# An antibody Fv against a helix and loop of a protein adenylyltransferase

A leucine marks this site on the target, a protein adenylyltransferase. It sits where a short polar loop turns into a helix, with more hydrophobic side chains following it and a strand nearby. The binder is an antibody Fv. Every structure and outcome described here is a computed prediction, and none has been measured.

Target sequence: MNINEIKRKILPILLKYNVKKASIFGSYARGEQKETSDIDILVEFGEGKSLLDLVRLKYELEEVLGKKVDILTYNSIHPLLKERILNEAVNIL

Starting design: VH: QITLKESGPTLVKPTQTLTLTCTFSGFSLSTDGSVYSWIRQPPGKALEWLASIVSPTFYAYNPSLKSRLTVTKDTSKNQVVLTMTNMDPVDTATYYCARLTPDYEEYWGQGTLVTVSS VL: DIQMTQSPSSLSTSVGDRVTITCRASQDVYKHLAWYQQKPGKAPKLLIYDATSLQSGVASRFSGSGSGTDFTFTISSLQPEDVATYFCQQDTIYSITFGQGTKLEIK

The predicted pose of the binder on its target:
């Protein structure tokens, strides 16, 4: 599964959750993914979302992709990793 | 039947590091999409949120305690672990782990009292 | 950080009375407000989530209302088993905070 296939499958769900920005990072962004690789997605929510909304988004994305999904928000990126993650990220929304 | 059990020391000396473990039974952490939280309550006082973890890349900490806290998930042991550094007598509290599912089912451990004194 | 202020801090009333507890957030928490009951020596129990939704297995005399910054928890007719401390809790992105609690007693 490539980035374009991921984007097509998840874009309706991202819009449903009022996601303002989304990018793929990690092995899928570098083209180094294996069959067992998790899909790493960086998101920015609009206002009024809870931690549970993130969990629900993760669950719906996993269901449509058939793979583990790791969701990271821009505010929760560790400062030491921020530049690296943002530099490799591939925008999808 | 889903259960949560807090374990760790009940007496800690000032400046020591506290490590608490929440062990889950009745489901696997590896496939779960829940929010796992640590909350404490000093005797007779309000609940205070410490940390939550959703996935290996997403966890959040109480800002006033962030420098002292680490939360991790160990899926191989079906455990969530809290570490809190530089303990002080004001940290004496009952420590709870809790699980909240996307369907608003909520599970709490029984709590473990941790006393910090010389 | 979002502060949650409960009122009153304690309340003593009679069986059968209507009980009202309020919770005010320092900023908009939308509908992300829960109410918990805690009896002595026990873990908290979730009663109301998303401001108004009754948790499964919770008696219908409990209800919640409000959105944004002002929230109300109501017991329509107080029962002896409702003696407890009640907490509101907000869960907006990256932060969870509890109110200081309202201790409810029967006179």
């Amino acid at each position: 599964m490539n980035i374009n296939e991921i984007k097509r499958k998840i874009l309706p769900i991202l819009l449903k959750y009022n996601v303002k920005k989304a990018s793929i990072f990690g092995s899928y962004a570098r083209g180094e993914q294996k069959e067992t690789s998790d899909i790493d997605i960086l998101v920015e929510f609009g206002e009024g979302k809870s931690l549970l909304d993130l969990v629900r988004l993760k669950y719906e994305l996993e269901e449509v992709l058939g793979k583990k999904v790791d969701i990271l928000t821009y505010n929760s990126i560790h400062p030491l990793l921020k530049e690296r993650i943002l530099n490799e990220a591939v925008n999808i929304l | 039947q889903i259960t949560l059990k807090e374990s760790g020391p009940t007496l800690v000396k000032p400046t020591q590091t506290l490590t608490l473990t929440c062990t889950f039974s009745g489901f696997s952490l590896s496939t779960d999409g829940s929010v796992y939280s640590w909350i404490r309550q000093p005797p007779g006082k309000a609940l205070e949120w410490l940390a939550s973890i959703v996935s290996p890349t997403f966890y959040a900490y109480n800002p006033s305690l962030k420098s002292r806290l680490t939360v991790t998930k160990d899926t191989s042991k079906n455990q969530v672990v809290l570490t809190m550094t530089n303990m002080d007598p004001v940290d004496t509290a009952t420590y709870y782990c809790a699980r909240l599912t996307p369907d608003y089912e909520e599970y709490w451990g029984q709590g473990t009292l941790v006393t910090v004194s010389s | 950080d979002i502060q949650m202020t409960q009122s009153p801090s304690s309340l003593s009333t009679s069986v059968g009375d209507r009980v009202t507890i309020t919770c005010r957030a320092s900023q908009d928490v939308y509908k992300h407000l829960a109410w918990y009951q805690q009896k002595p020596g026990k873990a908290p129990k979730l009663l109301i989530y998303d401001a108004t939704s009754l948790q499964s297995g919770v008696a219908s005399r409990f209800s919640g209302s409000g959105s944004g910054t002002d929230f109300t928890f109501t017991i329509s007719s107080l029962q002896p088993e409702d003696v407890a401390t009640y907490f509101c809790q907000q869960d907006t992105i990256y932060s969870i905070t509890f109110g200081q609690g309202t201790k409810l007693e029967i006179k």

Binder residues are marked HC for the heavy chain or LC for the light chain. Numbering runs sequentially along each chain and follows no antibody scheme. At the start, the HC loops cover the target helix from L51 to R56, while the LC loops meet target F45, the E47–S50 loop, T73 and N75.

## The patch around target L51 and L54

Step 1 combines HC F58Y and LC I93L. HC F58, in CDR-H2, rests on target L51 and L54. LC I93, in CDR-L3, lies against target F45, K49 and S50 and shares a backbone hydrogen bond with K49. On the matter of this pair, predicted binding improves, and both mutations enter the running best.

HC Y58 keeps both leucines and also reaches target T73 and S76. LC L93 keeps the backbone bond and trades packing against target K49 for L51 and L54. Elsewhere, HC V54 meets target L54, and HC G33 and P102 reach target Y59. Fuller coverage of the hydrophobic patch is a likely reason, though neither mutation can be credited alone.

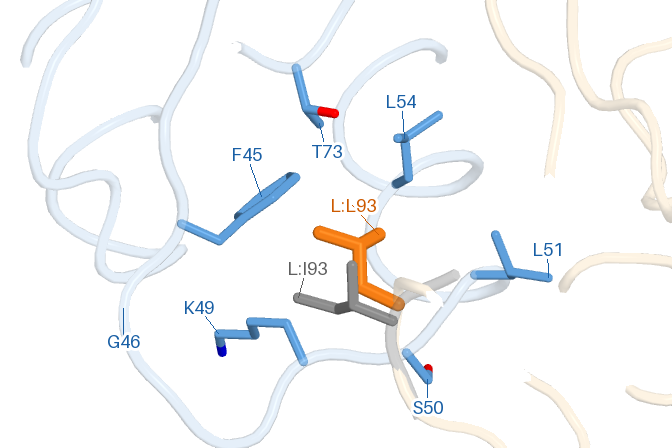
LC I93L, with the old side chain in gray, the new one in orange, and target residues including F45, K49, L51 and L54 in blue. Dashes in these pictures mark polar contacts in a single prediction; a bond that most other predictions lack is treated as absent in the text.

## The light chain along the target loop

Step 2 makes LC T92F in CDR-L3, where the threonine only grazes target K49 and S50. Computed against the running best, the outcome is strongly negative for binding, and the mutation is dropped.

The variant has no reliable placement on the target, so its contacts cannot be read. A rigid ring may be too bulky beside the stretch where LC L93 pairs with the target backbone.

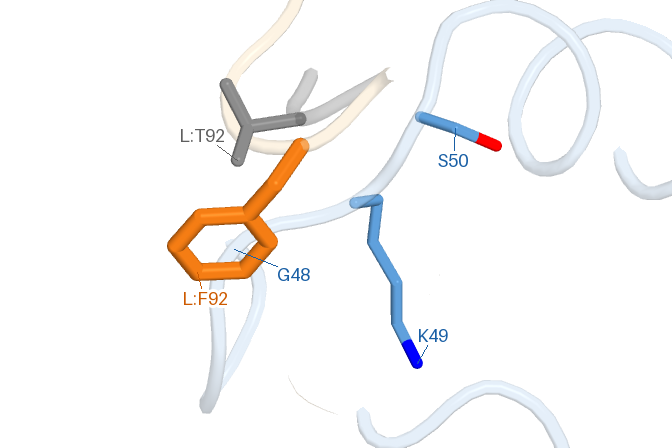
LC T92F beside target G48, K49 and S50.

Step 3 makes LC T92Q, replacing the same lightly engaged threonine with a longer, flexible amide. With it in place, the modelled binder plausibly binds the target worse, so the threonine stays.

The glutamine merely brushes target G48, K49 and S50. LC Y94 gains contacts with target T73 and S76, but LC Y30 loses its hydrogen bond to target E47, HC V54 leaves target L54, and HC Y58 leaves target T73. Changes across both chains suggest that the longer side chain shifts how the Fv sits.

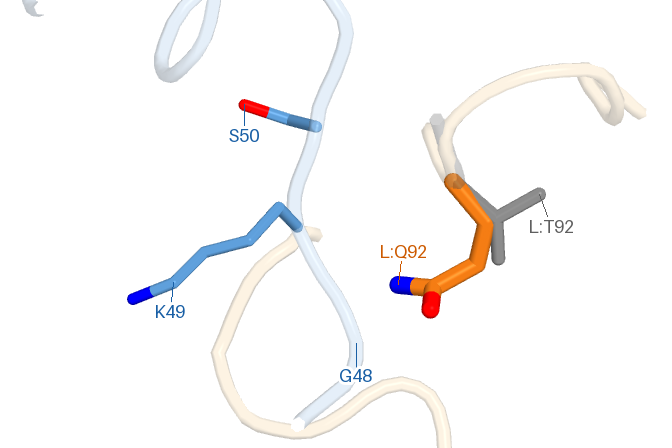
LC T92Q with target G48, K49 and S50.

Step 4 pairs LC Y30S with LC D91K. LC Y30, in CDR-L1, lies over target E47 and G48 and hydrogen-bonds to E47. LC D91, in CDR-L3, touches target S50 and L51 and hydrogen-bonds to the L51 backbone. Predicted binding suffers badly, and neither mutation is kept.

LC S30 scarcely reaches target G48. LC K91 retains only target S50, and HC Y58 slips off target T73. An aspartate suits the exposed backbone amides at the start of a helix, whereas a lysine side chain cannot accept their hydrogen bonds. Either mutation could contribute to the loss.

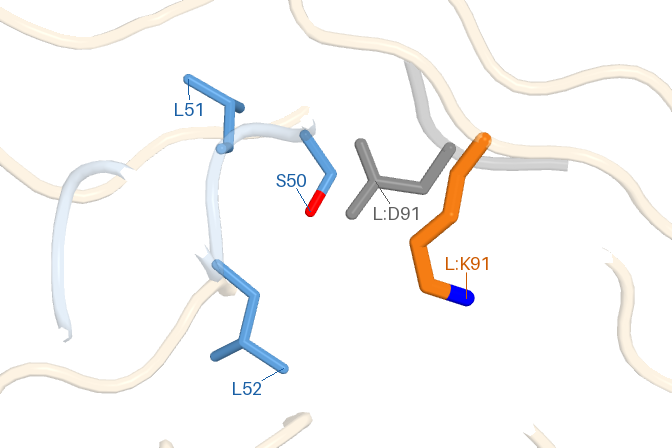
LC D91K near target S50, L51 and L52.

Step 5 makes LC T92R, putting a long, positive side chain where threonine skims target K49 and S50. Computed against the running best, the outcome is strongly negative for binding, and the arginine is set aside.

No dependable bound arrangement emerges. Repulsion from target K49 is possible, but size is the simpler inference, since aromatic, neutral polar and charged replacements are all larger than threonine and all fare worse.

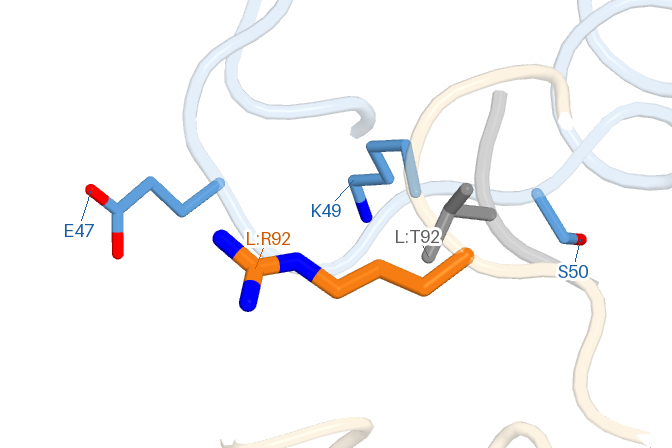
LC T92R, laid onto the earlier design's pose, with target E47, K49 and S50.

Step 6 makes LC Y30S alone, replacing the tyrosine that covers target E47 and G48 and bonds to E47. With serine in place, the binder is expected to bind worse, so the tyrosine remains.

Only a faint contact with target G48 survives, and LC L93 shifts from target L51 to K49. Serine is probably too short to cover the loop. The loss is smaller than in step 4, which suggests that LC D91K does harm of its own there.

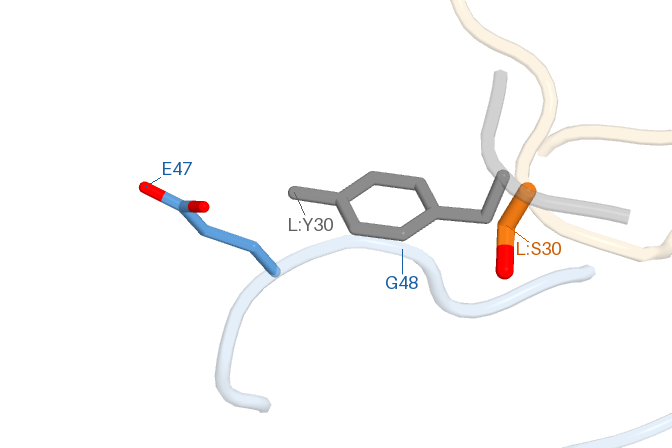
LC Y30S opposite target E47 and G48.

## Heavy-chain loops along the target helix

Step 7 makes HC G33H in CDR-H1, where the glycine forms a backbone hydrogen bond to target Y59. On the matter of HC G33H, predicted binding improves, and the histidine joins the running best.

The histidine now packs against target Y59 in place of that bond. HC T57 gains target D70 and LC L93 regains target K49, while HC P102 loses its packing with target V55 and Y59, and LC D91 with target S50. The imidazole likely helps by offering the target's aromatic ring a surface that glycine lacks.

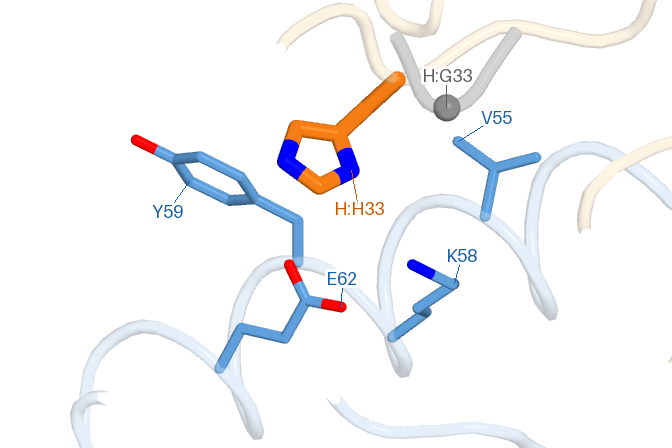
HC G33H among target V55, K58, Y59 and E62.

Step 8 makes HC S34A at the neighbouring position, where serine has only a glancing contact with target V55. Computed against the running best, the outcome is positive for binding, and the alanine is carried forward.

Alanine touches target V55 just as lightly, so its own contacts do not explain the gain. HC P102, however, now rests against target V55 and R56. Removing the hydroxyl may let the adjoining loops settle more closely on the helix.

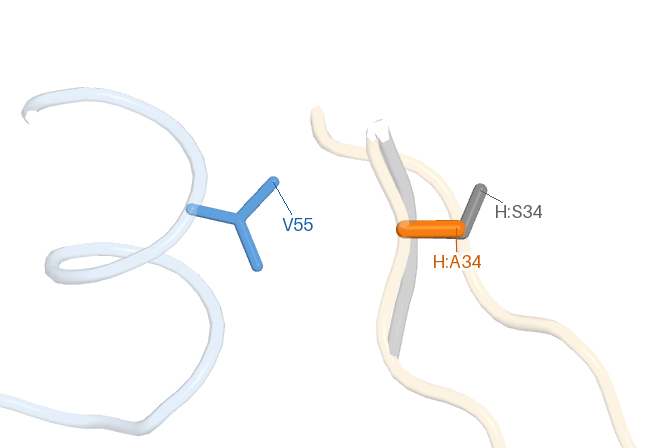
HC S34A next to target V55.

Step 9 makes HC P102E in CDR-H3. The proline lies against target V55 and R56 and makes a backbone hydrogen bond to R56. With glutamate in place, the modelled binder plausibly binds worse, and the proline stays.

HC E102 keeps the backbone bond and touches target Y59, but gives up the packing with V55 and R56. No salt bridge to the arginine appears. The likely cost is lost nonpolar contact, together with a charge that finds no partner.

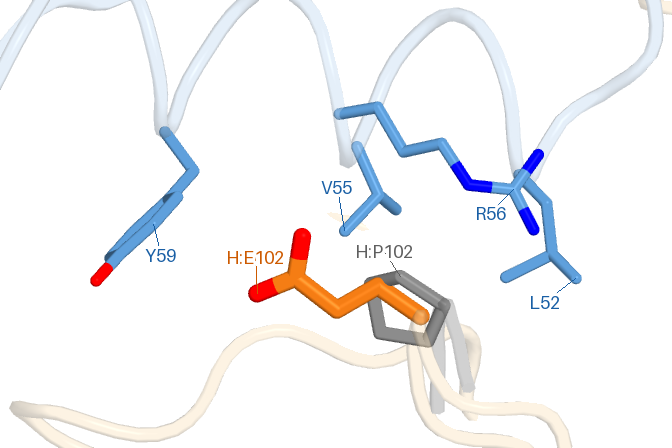
HC P102E with target L52, V55, R56 and Y59.

Step 10 combines HC V54W in CDR-H2 with HC T101W in CDR-H3. The valine sits against target L54 and V55, and the threonine just reaches target L52. On the matter of these tryptophans, predicted binding suffers severely, and both are dropped.

The placement of the Fv is too uncertain to assign contacts. Crowding against the helix is a reasonable guess, but the step cannot show which tryptophan is responsible.

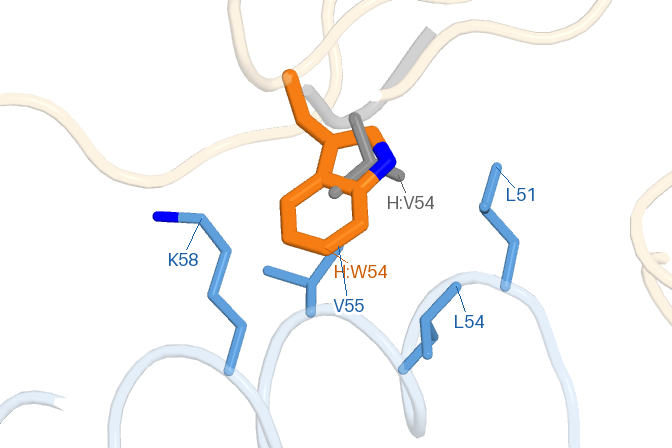
HC V54W facing target L51, L54, V55 and K58.

Step 11 combines HC V35F in CDR-H1 with LC Y30S. The valine contacts target L51 and L52, and the tyrosine holds target E47 and G48. Computed against the running best, the outcome is negative for binding, and neither mutation is kept.

HC F35 keeps both leucines and adds target V55, and LC D91 regains target S50 and its bond to the L51 backbone. LC S30 again loses nearly all contact with the loop. Since LC Y30S is unfavorable alone, it may account for this result, leaving the effect of HC V35F unresolved.

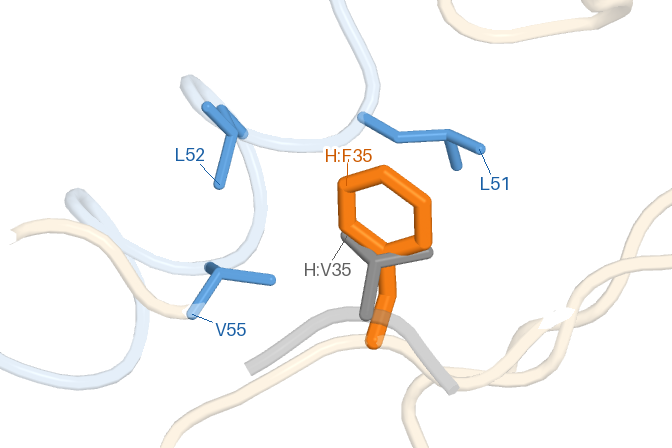
HC V35F beside target L51, L52 and V55.

## CDR-H2 and the strand at target D70

Step 12 pairs HC P56R with HC T57S. The proline has no lasting contact with the target, and the threonine leans on target D70 and L72. With both mutations in place, the binder is expected to bind about the same, and the running best is unchanged.

HC R56 forms salt bridges with target D38, D40 and D70. HC S55, R56 and S57 all hydrogen-bond to target D70, but the packing with L72 is gone. Across the interface, LC L93 loses packing with target K49 and S50, and LC Y94 loses its bond to target N75. Those losses, and the cost of stripping water from charged groups, may cancel the gains.

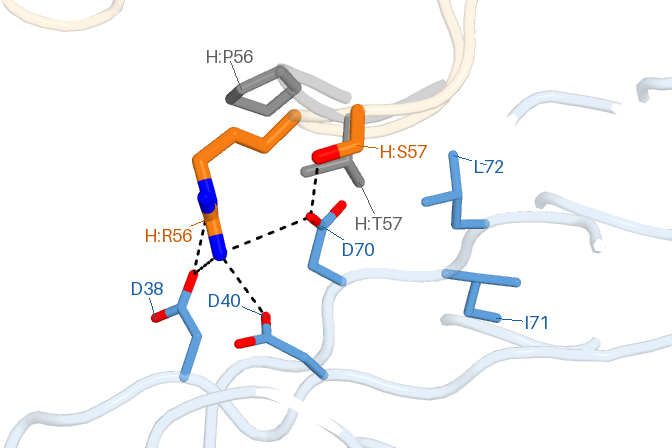
HC P56R and HC T57S near target D38, D40, D70, I71 and L72.

## Side chains around the loop and helix

Step 13 makes LC H32L in CDR-L1. The histidine hydrogen-bonds to the backbone of target G48 and touches S50. Predicted binding is essentially unaffected, and the histidine stays.

Leucine cannot make that bond but lies along target G48, K49 and S50. Broader packing seems to compensate for the lost polar contact.

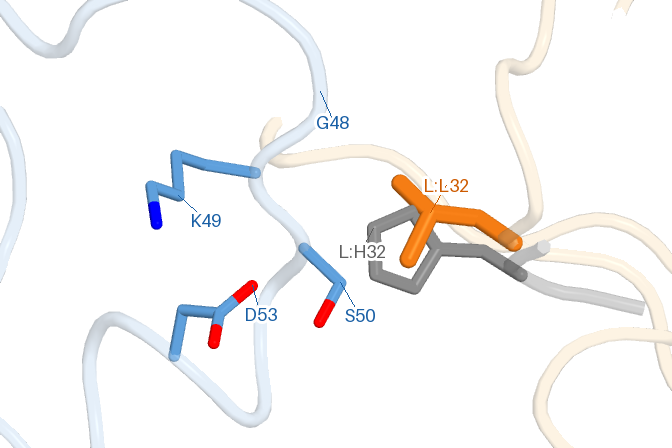
LC H32L with target G48, K49, S50 and D53.

Step 14 makes HC P102L, replacing the proline that rests on target V55 and R56. Computed against the running best, the outcome is flat for binding, and the proline is retained.

Leucine preserves that packing and the backbone bond to target R56, and adds Y59. LC T92 also gains a backbone hydrogen bond with target L51, yet these additions bring no clear benefit. Read alongside HC P102E, the result suggests that nonpolar contact matters more here than the proline ring itself.

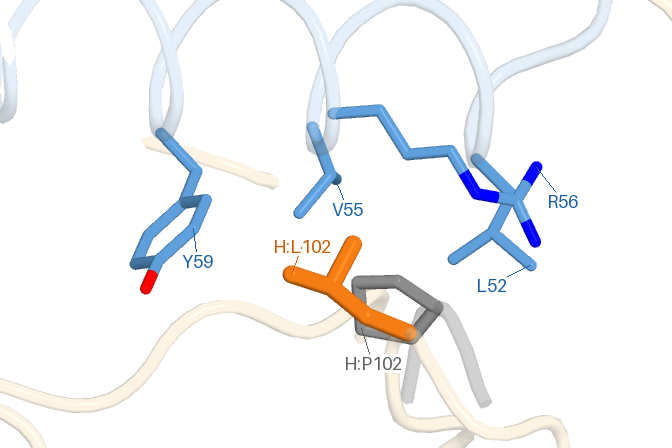
HC P102L alongside target L52, V55, R56 and Y59.

Step 15 combines HC Y58F and HC Y59K in CDR-H2. HC Y58 contacts target L51, L54, T73 and S76, while HC Y59 has no persistent target partner. With both in place, the modelled binder plausibly binds about the same, and neither is carried forward.

HC F58 covers the same residues, and HC K59 remains unengaged. LC Y94 moves its hydrogen bond from target N75 to T73. The ring at HC 58 probably matters more than its hydroxyl, although the paired mutation prevents a clean comparison.

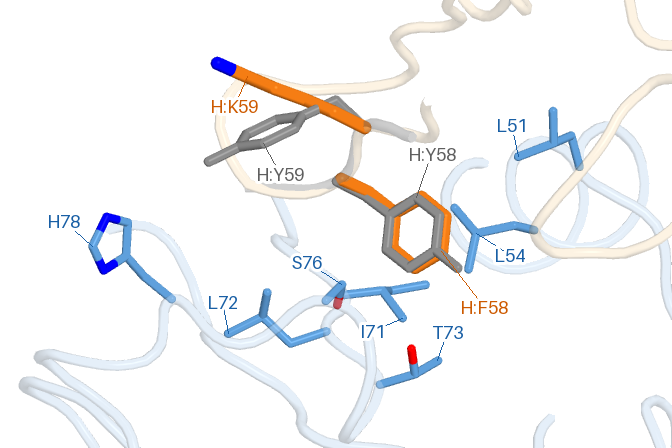
HC Y58F and HC Y59K with target residues including L51, L54, T73 and S76.

Step 16 makes LC Y30F, removing the hydroxyl from the tyrosine that bonds to target E47 and covers E47 and G48. On the matter of LC Y30F, predicted binding is about unchanged, and the tyrosine stays.

Phenylalanine loses the hydrogen bond but keeps the packing. Serine loses both and fares worse, so the ring appears to supply most of this position's value.

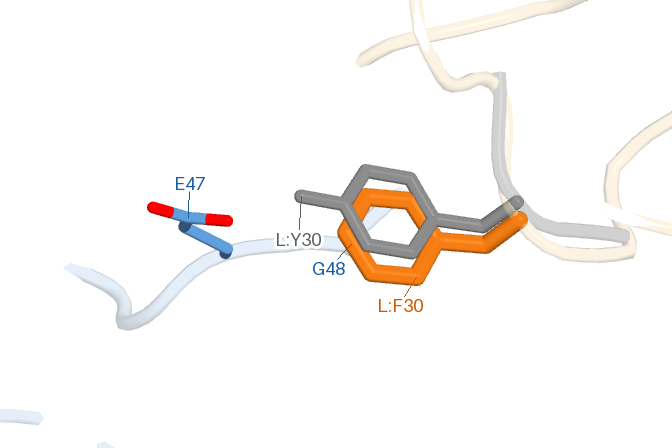
LC Y30F over target E47 and G48.

## The whole interface

The overall best is the design from step 8, carrying HC G33H, HC S34A, HC F58Y and LC I93L. It is predicted to bind far better than the start, and its interface is modelled with confidence. In that complex, HC H33 also hydrogen-bonds to target E62, and HC S30 makes a backbone hydrogen bond to target K68.

Final design: VH: QITLKESGPTLVKPTQTLTLTCTFSGFSLSTDHAVYSWIRQPPGKALEWLASIVSPTYYAYNPSLKSRLTVTKDTSKNQVVLTMTNMDPVDTATYYCARLTPDYEEYWGQGTLVTVSS VL: DIQMTQSPSSLSTSVGDRVTITCRASQDVYKHLAWYQQKPGKAPKLLIYDATSLQSGVASRFSGSGSGTDFTFTISSLQPEDVATYFCQQDTLYSITFGQGTKLEIK

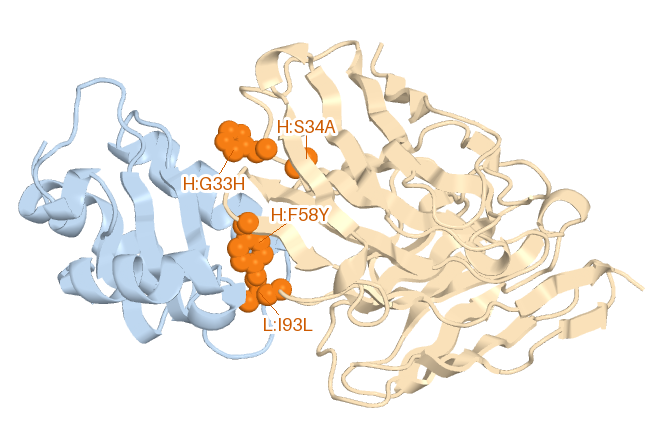
The whole final complex, with the target in pale blue, the binder in pale orange, and side chains that differ from the start as orange spheres.

The predictions favor close nonpolar coverage of target L51, L52, L54 and V55, supplied by HC V35, V54, Y58, L100, P102 and Y104 together with LC L93. Within this core, an aromatic ring suits HC 58, and proline or leucine suits HC 102. Farther along the helix, they favor histidine at HC 33 against target Y59, with alanine beside it at HC 34.

Along the target loop, they favor an aromatic ring at LC 30, histidine or leucine at LC 32, and a compact threonine at LC 92, next to the backbone bond between LC L93 and target K49. Aspartate looks preferable to lysine at LC 91.

They argue against larger side chains at LC 92, serine at LC 30, glutamate at HC 102, and tryptophans at HC 54 and 101 together. New salt bridges around target D70 bring no net predicted gain in the variant that forms them, so added contacts are best weighed against what the rest of the interface gives up.